The target was a bacterial PhoU domain-containing protein.

Target sequence: MVCPSPLGSAGLYFVGFLFNTITLNFTNEVRIMFKRFIQIWKKKDLASQTLEKSLMTLEMDYQMYKESVRCLRRCNDSELRIDIYKTDKQINKSERDIRKQVLTHLLMFDKAEIPAGLALASIVIDIERIGDYTKNIADLARLHPARLNGGKHENDLQNIEKQIDEFFRLTLEAFPKSDIELARQVVKGYRNISKKCALISISLIKGEGEFNVSDAVTLGLYLRFLKRVAAHLFNICTSIVNPFHRIGFSEKKNEV

Starting minibinder sequence: MSRKERIKAKFAEWVDLYEELVELQDKIDDGEDDTPASRRKAERLEDKLDEIAEEIAEIADESQ

Structure prediction before any mutation:
């Protein structure tokens, strides 16, 4: 059975678990313990807080991506308007906090809820990887002396950039809605991005086009980082489509 | 070890292996390490992650 959404199902399942447990087979001592637990829960359910933090972290990735690309591709100054290194530290801290929150969920849950918790853990790891690669793009922007031009590959490069921007937007929308259809668009589109990045890289390796050394090296590294950003957005969306494939059920996870 | 300590240990192991898998997949995707041996290693890591996830689920299912 295909899960309609990893995060939507996880969030709904977590809430249902807690309320159902309150109603089952009590002594007075158990009711007092659950009363305390419910008071903590009234602030926000922990799964919902974890989901919100994950979404905010992915939004930070998207802002870093847009600023890094803008600086490298469309600005003549190498100045970034966002403190990339502070934002990267915030993303890393958020990932560690979310791992602790997932562990807390696993300690409170029965068998049926474990896949959703592990899916969220995997998603957060992918979010942190995206932050690393967007930081790498920012580093290229700081080091490259002028706007990076794609030369003969400019149209393909712009299309890759547009597709990755669309992947971010689709993932940010699919994630909180558990929208499998939107997530599938990212999953289906990844192969095209991966293929185009590889073809341009091969062209650069063969010395095709009229690139100076700085531009050729920078474009080659940029394509690698773009491909890695797209790959991790793909990973997040495969977890939305079918969390059981990525987190320890016995189905194959490498289908693209 | 208590049920909670066992889950904590297994989750830490799962996270470490997942990070190893992601790093290997990045290298395979870059063509840096795209060999049948590397792809088999990725499959073995996925199988180990499967086993650990099932172990966590079994520990969580113990009477509590």
């Amino acid at each position: 059975m295909v899960c309609p959404s990893p995060l939507g199902s996880a969030g709904l399942y977590f809430v249902g678990f807690l309320f159902n447990t309150i109603t089952l087979n009590f002594t007075n001592e158990v009711r007092i313990m659950f009363k305390r637990f419910i008071q903590i829960w009234k602030k926000k359910d922990l799964a919902s807080q974890t989901l919100e933090k994950s979404l905010m972290t992915l939004e930070m990735d998207y802002q870093m991506y847009k600023e890094s690309v803008r600086c490298l591709r469309r600005c003549n100054d190498s100045e970034l308007r966002i403190d990339i290194y502070k934002t990267d530290k915030q993303i890393n801290k958020s990932e560690r906090d979310i791992r602790k929150q997932v562990l807390t969920h696993l300690l409170m849950f029965d068998k049926a809820e474990i896949p959703a918790g592990l899916a969220l853990a995997s998603i957060v790891i992918d979010i942190e990887r995206i932050g690393d690669y967007t930081k790498n793009i920012a580093d290229l922007a700081r080091l490259h002396p002028a706007r990076l031009n794609g030369g003969k590959h400019e149209n393909d490069l712009q299309n890759i950039e547009k597709q990755i921007d669309e992947f971010f937007r689709l993932t940010l929308e699919a994630f909180p809605k558990s929208d499998i259809e939107l997530a599938r668009q990212v999953v289906k589109g990844y192969r095209n991005i991966s293929k185009k990045c590889a073809l341009i890289s091969i062209s650069l390796i063969k010395g095709e086009g009229e690139f100076n050394v700085s531009d050729a090296v920078t474009l080659g590294l940029y394509l690698r980082f773009l491909k890695r950003v797209a790959a991790h957005l793909f990973n997040i969306c495969t977890s939305i489509v079918n969390p059981f494939h990525r987190i320890g059920f016995s189905e194959k996870k490498n289908e693209v | 070890m208590s049920r909670k300590e066992r889950i904590k240990a297994k989750f830490a192991e799962w996270v470490d292996l997942y990070e190893e898998l992601v790093e290997l997949q990045d290298k395979i995707d870059d063509g840096e390490d795209d060999t049948p041996a590397s792809r088999r290693k990725a499959e073995r890591l996925e199988d180990k992650l499967d086993e650990i996830a099932e172990e966590i689920a079994e520990i969580a299912d113990e009477s509590q």

However plausible they look, all the structures and binding effects below were computed, not measured.

## Round 1: Asp61

Following the substitution of glutamate in place of Asp61, the binder was predicted to bind about as strongly as before. Asp61, on its second helix, had rested against target Lys111. The longer glutamate found no lasting partner and the binder shifted, which suggested that this contact mattered little. The starting design remained the baseline.

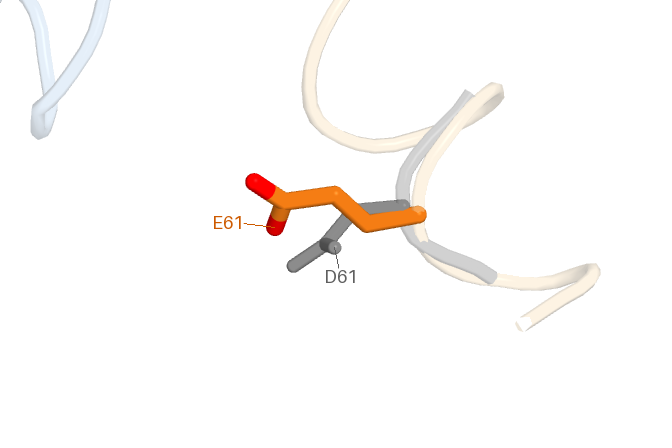
Glutamate (orange) in place of Asp61 (gray), with no target residue (otherwise blue) near enough to draw. Dashes in these pictures mark polar contacts in a single prediction; the text counts only contacts that most of the models share.

## Round 2: Leu49

With glutamine in place of Leu49, the modelled binder fell far short of the baseline and could no longer be placed reliably on the target. This second-helix leucine had no steady target contact, so the interface did not explain the loss. A polar side chain may have disturbed the binder's own packing.

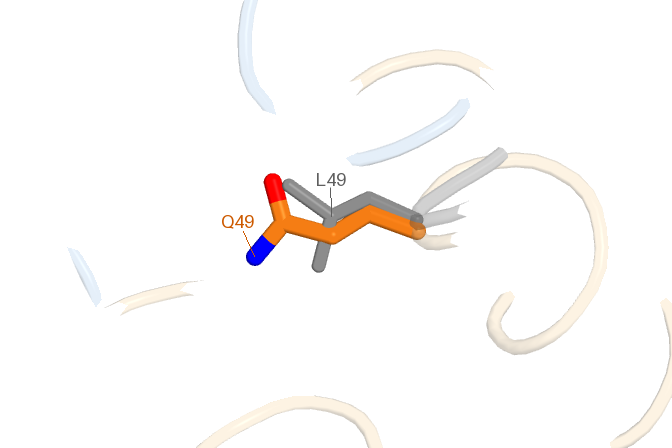
Glutamine in place of Leu49, with no target residue close enough to show.

## Round 3: Tyr18

Predicted binding with leucine in place of Tyr18 was severely impaired, leaving no convincing complex. From the first helix, the tyrosine had lain against target Ser122 and Ile125 and hydrogen-bonded to Asp126 and Arg246. Leucine, lacking both ring and hydroxyl, probably could not serve this partly greasy, partly charged patch.

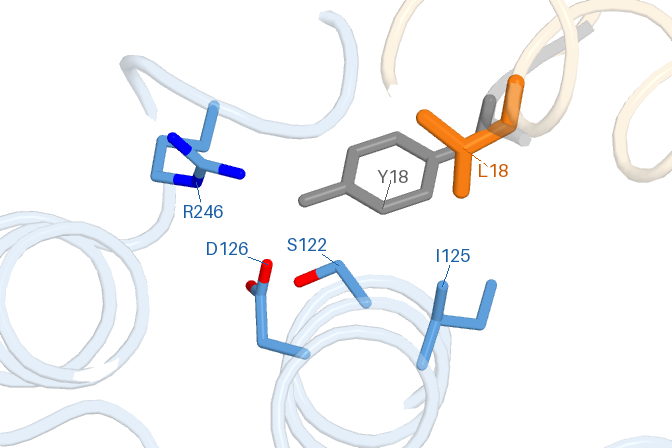
Leucine in place of Tyr18, beside target Ser122, Ile125, Asp126 and Arg246.

## Round 4: Arg3, Glu46, Ile56 and Ala57

After receiving glutamine in place of Arg3, aspartate in place of Glu46, valine in place of Ile56 and leucine in place of Ala57, the binder was predicted to bind far more weakly, with no dependable placement. Arg3 and Glu46 had only grazed the target, whereas Ile56 and Ala57 had both met target Ile114, and Ala57 also Lys111. Reshaping that pair may have spoiled the fit, but no substitution was isolated.

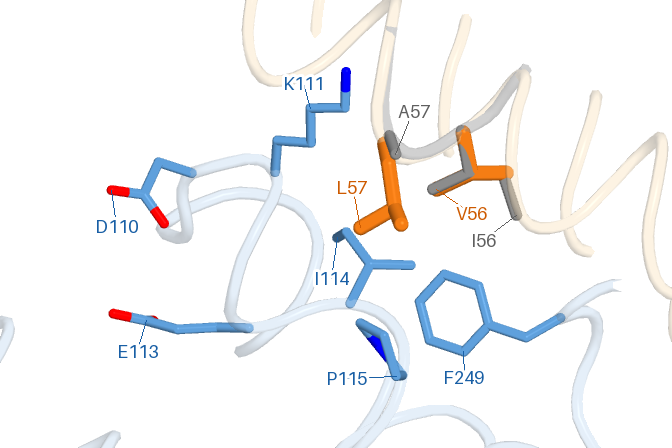
Leucine in place of Ala57 and valine in place of Ile56, near target Lys111, Ile114 and Pro115.

## Round 5: Ala60

With glycine in place of Ala60, the binder appeared to roughly match the baseline in the prediction. The alanine, late in the second helix, had touched target Ile114, while glycine merely brushed target Phe109. That methyl group seemed dispensable, but removing it offered no advantage.

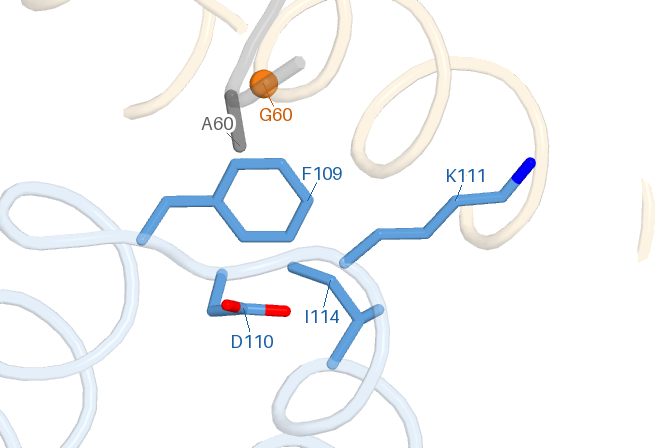
Glycine in place of Ala60, near target Phe109 and Ile114.

## Round 6: Asp30, Glu32, Glu43 and Asp61

Computed binding with asparagine in place of Asp30, valine in place of Glu32, methionine in place of Glu43 and alanine in place of Asp61 was greatly impaired, and the binder's position became uncertain. Asp30 had leaned on target Arg224 and formed a salt bridge with Arg228, which the binder's loop residue Glu32 also skimmed. Removing negative charge beside those arginines was a plausible cause, though four acids went at once.

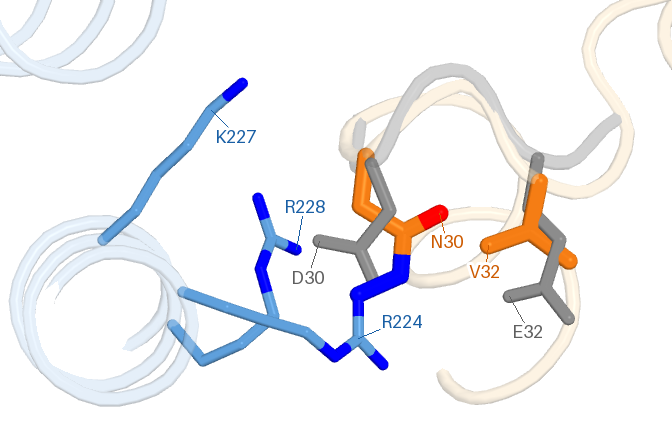
Asparagine in place of Asp30 and valine in place of Glu32, near target Arg224, Lys227 and Arg228.

## Round 7: Phe11

Following the substitution of tryptophan in place of Phe11, the binder was expected to bind much more weakly. This first-helix phenylalanine had nestled among target Arg99, Val102, Leu103, Leu106, Leu118 and Ala121. No credible complex emerged with tryptophan, whose double ring was probably too large for that mostly hydrophobic pocket.

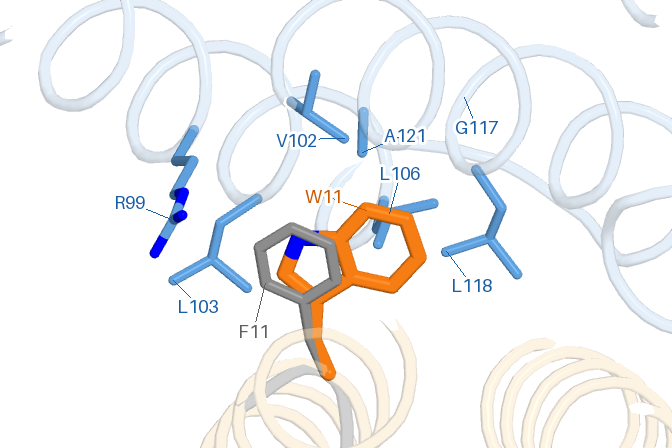
Tryptophan in place of Phe11, among target Val102, Leu103, Leu106, Leu118 and Ala121.

## Round 8: Phe11, Asp26, Glu32 and Ala60

With isoleucine in place of Phe11, asparagine in place of Asp26, leucine in place of Glu32 and methionine in place of Ala60, the modelled binder badly underperformed the baseline and had no trustworthy placement. Branched isoleucine may have filled the pocket less well than a flat ring. However, Asp26 had hydrogen-bonded to target Tyr133 and His232, and any of the four substitutions could have contributed.

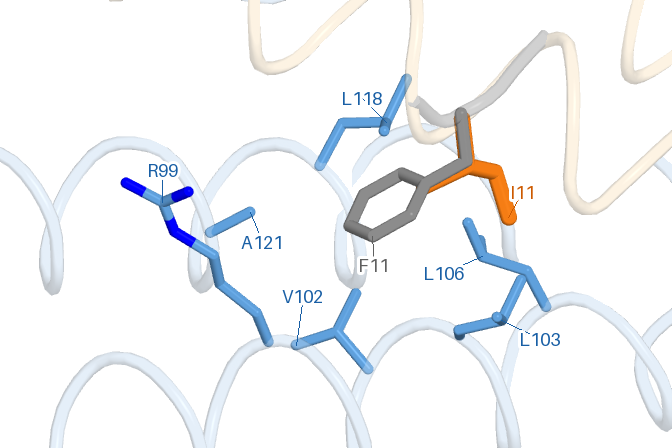
Isoleucine in place of Phe11, among target Val102, Leu103, Leu106 and Leu118.

## Round 9: Glu46

Predicted binding with arginine in place of Glu46 was improved, and this design became the baseline. On the second helix, the glutamate had scarcely reached target Asn254, and the arginine held no steady contact, so direct interactions did not explain the gain. Elsewhere, binder Ala53 settled against target Phe249, which may have helped.

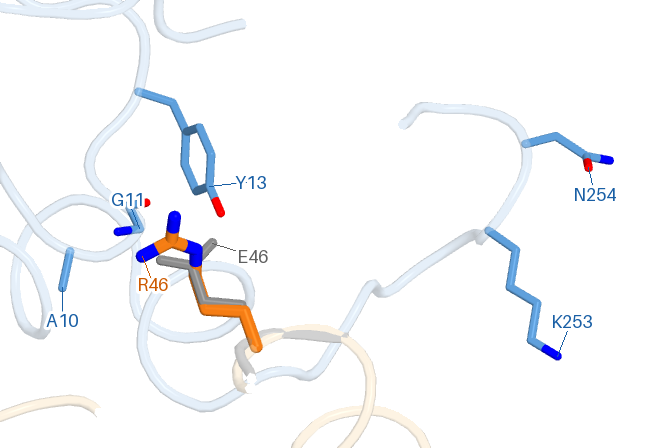
Arginine in place of Glu46, near target Tyr13, Lys253 and Asn254.

## Round 10: Phe11, Val22, Glu54 and Ala57

After taking isoleucine in place of Phe11, leucine in place of Val22, valine in place of Glu54 and glutamate in place of Ala57, the binder was predicted to bind far more weakly, with no clear binding mode. Val22 had contacted target Arg129, and Glu54 target Phe249. Losing the pocket-filling ring was again a suspect, as was adding a charge beside target Ile114, but the effects could not be separated.

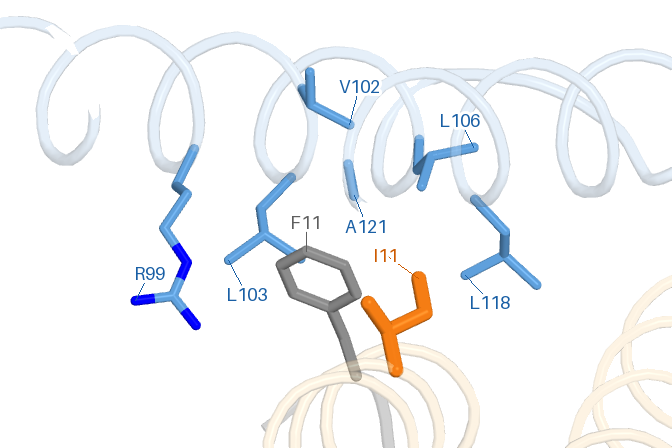
Isoleucine in place of Phe11, surrounded by target Arg99, Leu103, Leu106 and Ala121.

## Round 11: Asp26

With alanine in place of Asp26, the modelled binder came out about level with the baseline, which was kept. This first-helix position traded hydrogen bonds to target Tyr133 and His232 for packing against Arg228, while binder Glu23 gained a salt bridge to target Arg129. Either the hydrogen bonds were worth little or the new contacts compensated.

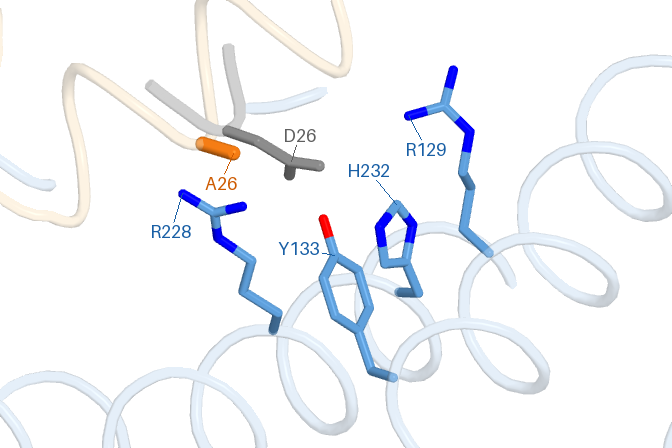
Alanine in place of Asp26, near target Arg129, Tyr133, Arg228 and His232.

## Round 12: Val22

Computed binding with leucine in place of Val22 was improved, and the substitution joined Arg46 in the baseline. Valine had reached only target Arg129, whereas leucine also met His232, probably filling the space beside the first helix better. Binder Glu23 paired with target Arg129 and binder Ile56 reached target Leu118, although binder Glu19 and Ala53 lost their respective contacts with target Ile125 and Phe249. In round 10, the accompanying substitutions had apparently hidden a useful one.

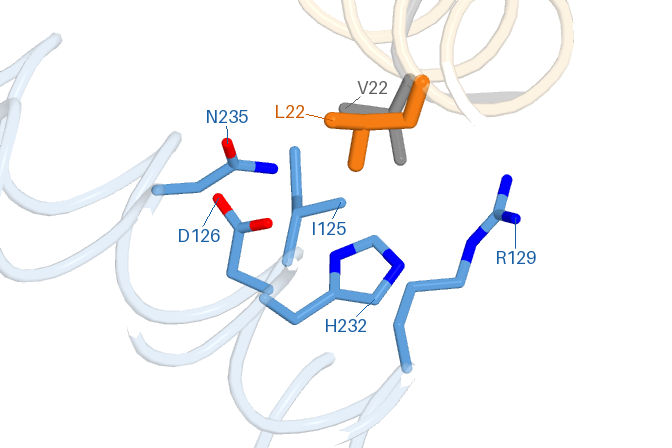
Leucine in place of Val22, beside target Ile125, Arg129 and His232.

## Round 13: Trp14

Following the substitution of tyrosine in place of Trp14, the binder was predicted to bind more weakly. The first-helix tryptophan had covered target Leu118 and Ser122. Tyrosine kept the former contact and hydrogen-bonded to the latter as the binder shifted, but that bond apparently did not repay the loss of the broader ring.

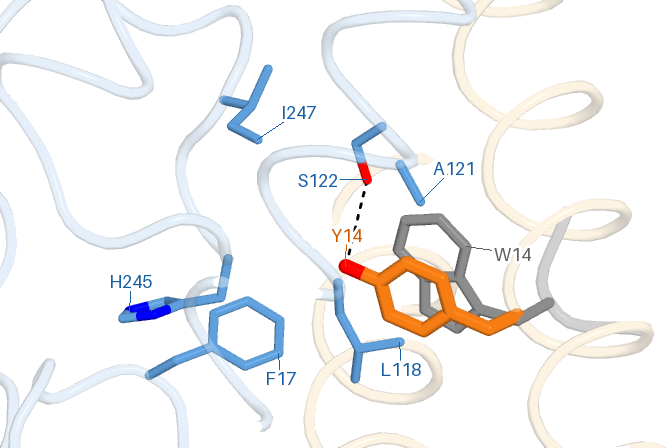
Tyrosine in place of Trp14, near target Leu118, Ala121 and Ser122.

## Round 14: Ala53

With methionine in place of Ala53, the modelled binder roughly matched the baseline and did not replace it. The second-helix alanine had only skimmed target Ile114 and Leu118, while methionine pressed against Pro115 and Leu118. The binder also moved, perhaps offsetting the extra hydrophobic contact.

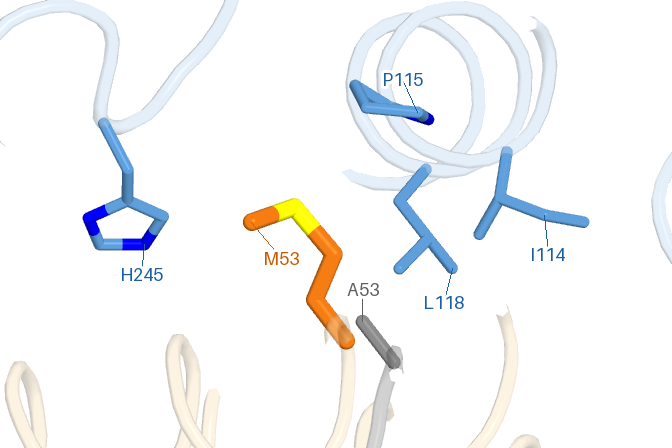
Methionine in place of Ala53, near target Ile114, Pro115 and Leu118.

## Round 15: Ile56

Predicted binding with leucine in place of Ile56 was essentially preserved, and the baseline stood. Isoleucine had touched target Ile114 and Leu118. Leucine retained only the latter, while binder Tyr18 gained packing against target Arg246. A hydrophobic side chain of the same size seemed sufficient here.

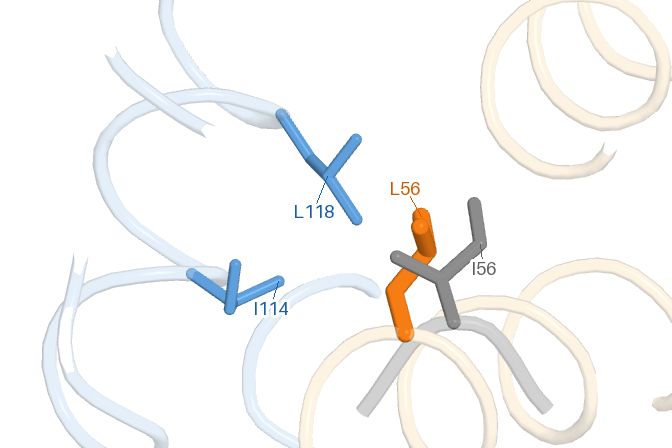
Leucine in place of Ile56, beside target Ile114 and Leu118.

## Round 16: Lys8, Glu19, Ile56 and Ala60

After receiving arginine in place of Lys8, alanine in place of Glu19, asparagine in place of Ile56 and threonine in place of Ala60, the binder was expected to bind much more weakly and could not be positioned reliably. Lys8 had lain against target Leu103, and Glu19 had formed a salt bridge with target Arg99. Polar asparagine facing target Ile114 and Leu118 was a likely problem, though it was never tested alone.

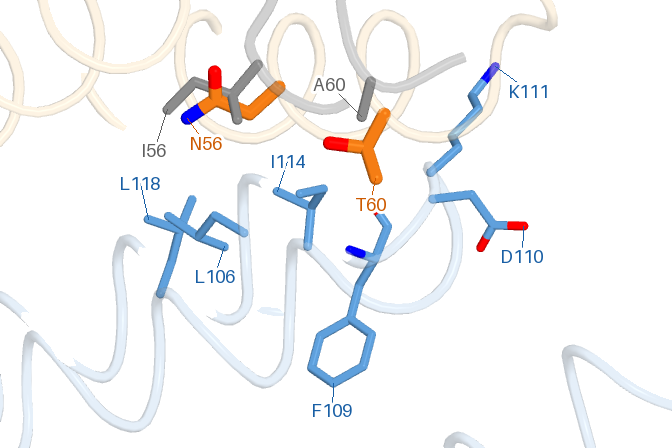
Threonine in place of Ala60 and asparagine in place of Ile56, near target Phe109, Ile114 and Leu118.

## Round 17: Ala53

With serine in place of Ala53, the binder appeared about equal to the baseline in the prediction, and alanine stayed. Like alanine, serine made only glancing contact around target Ile114 and Leu118. Together with the methionine result, this suggested a tolerant position.

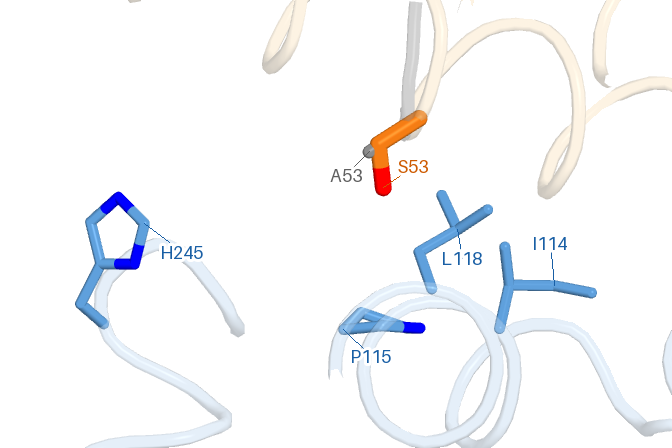
Serine in place of Ala53, near target Ile114, Pro115 and Leu118.

## Round 18: Glu19, Glu23, Asp26 and Ala60

Predicted binding with arginine in place of Glu19, aspartate in place of Glu23, alanine in place of Asp26 and serine in place of Ala60 was improved, giving a new baseline. Glu19 had paired with target Arg99 but sat near the like-charged Glu95. Arginine reversed that compromise, bridging to target Glu95 while lying near positive Arg99 and Arg129.

Binder Asp23 kept the salt bridge to target Arg129, and Ala26 gave up the hydrogen bond to target Tyr133. Ser60 stayed against target Ile114 and added a hydrogen bond to the backbone of target Phe109. The binder shifted, and its Ala53 regained target Phe249. The new polar contacts may have helped, but no single substitution could be credited.

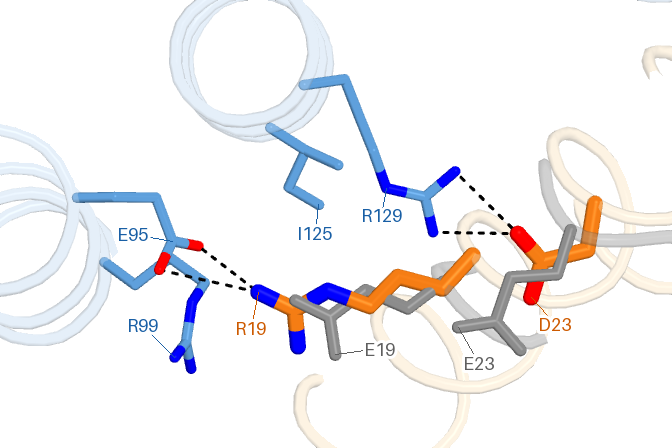
Arginine in place of Glu19 and aspartate in place of Glu23, near target Glu95, Arg99, Ile125 and Arg129.

## What the predictions favored

The round 18 design was the best overall, with predicted binding far better than at the start. It carried Arg19, Leu22, Asp23, Ala26, Arg46 and Ser60.

Final sequence: MSRKERIKAKFAEWVDLYRELLDLQAKIDDGEDDTPASRRKAERLRDKLDEIAEEIAEISDESQ

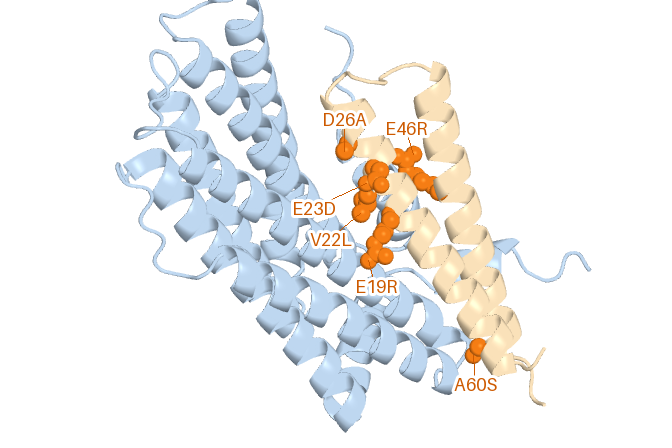
The whole final complex, with the target pale blue, the binder pale orange and side chains that differ from the start as orange spheres.

The predictions favored an interface built on three aromatic residues of the binder's first helix: Phe11 in the pocket around target Leu103, Leu106 and Leu118, Trp14 over target Leu118 and Ser122, and Tyr18 against target Ile125 with a hydrogen bond to Asp126. Further along, leucine suited binder position 22 better than valine. On the second helix, either isoleucine or leucine served at position 56 against target Leu118.

Around that core, the favored design set acids against the target's arginines, with Asp23 facing Arg129, Asp30 facing Arg224 and Arg228, and Glu32 facing Arg224. Arginine was preferred to glutamate at binder position 46, and in the final model it reached target Tyr13 and the backbone of Ser9. Binder Arg19 and Ser60 were supported only as part of a group, while positions 26, 53, 60 and 61 tolerated the single substitutions tried.

The predictions argued against enlarging binder Phe11, shrinking Trp14, making Tyr18 aliphatic or making Leu49 polar. Less directly, the combined substitutions warned against isoleucine at position 11, a polar residue at 56, bulk or charge at 57, and stripping the acids from positions 30 and 32.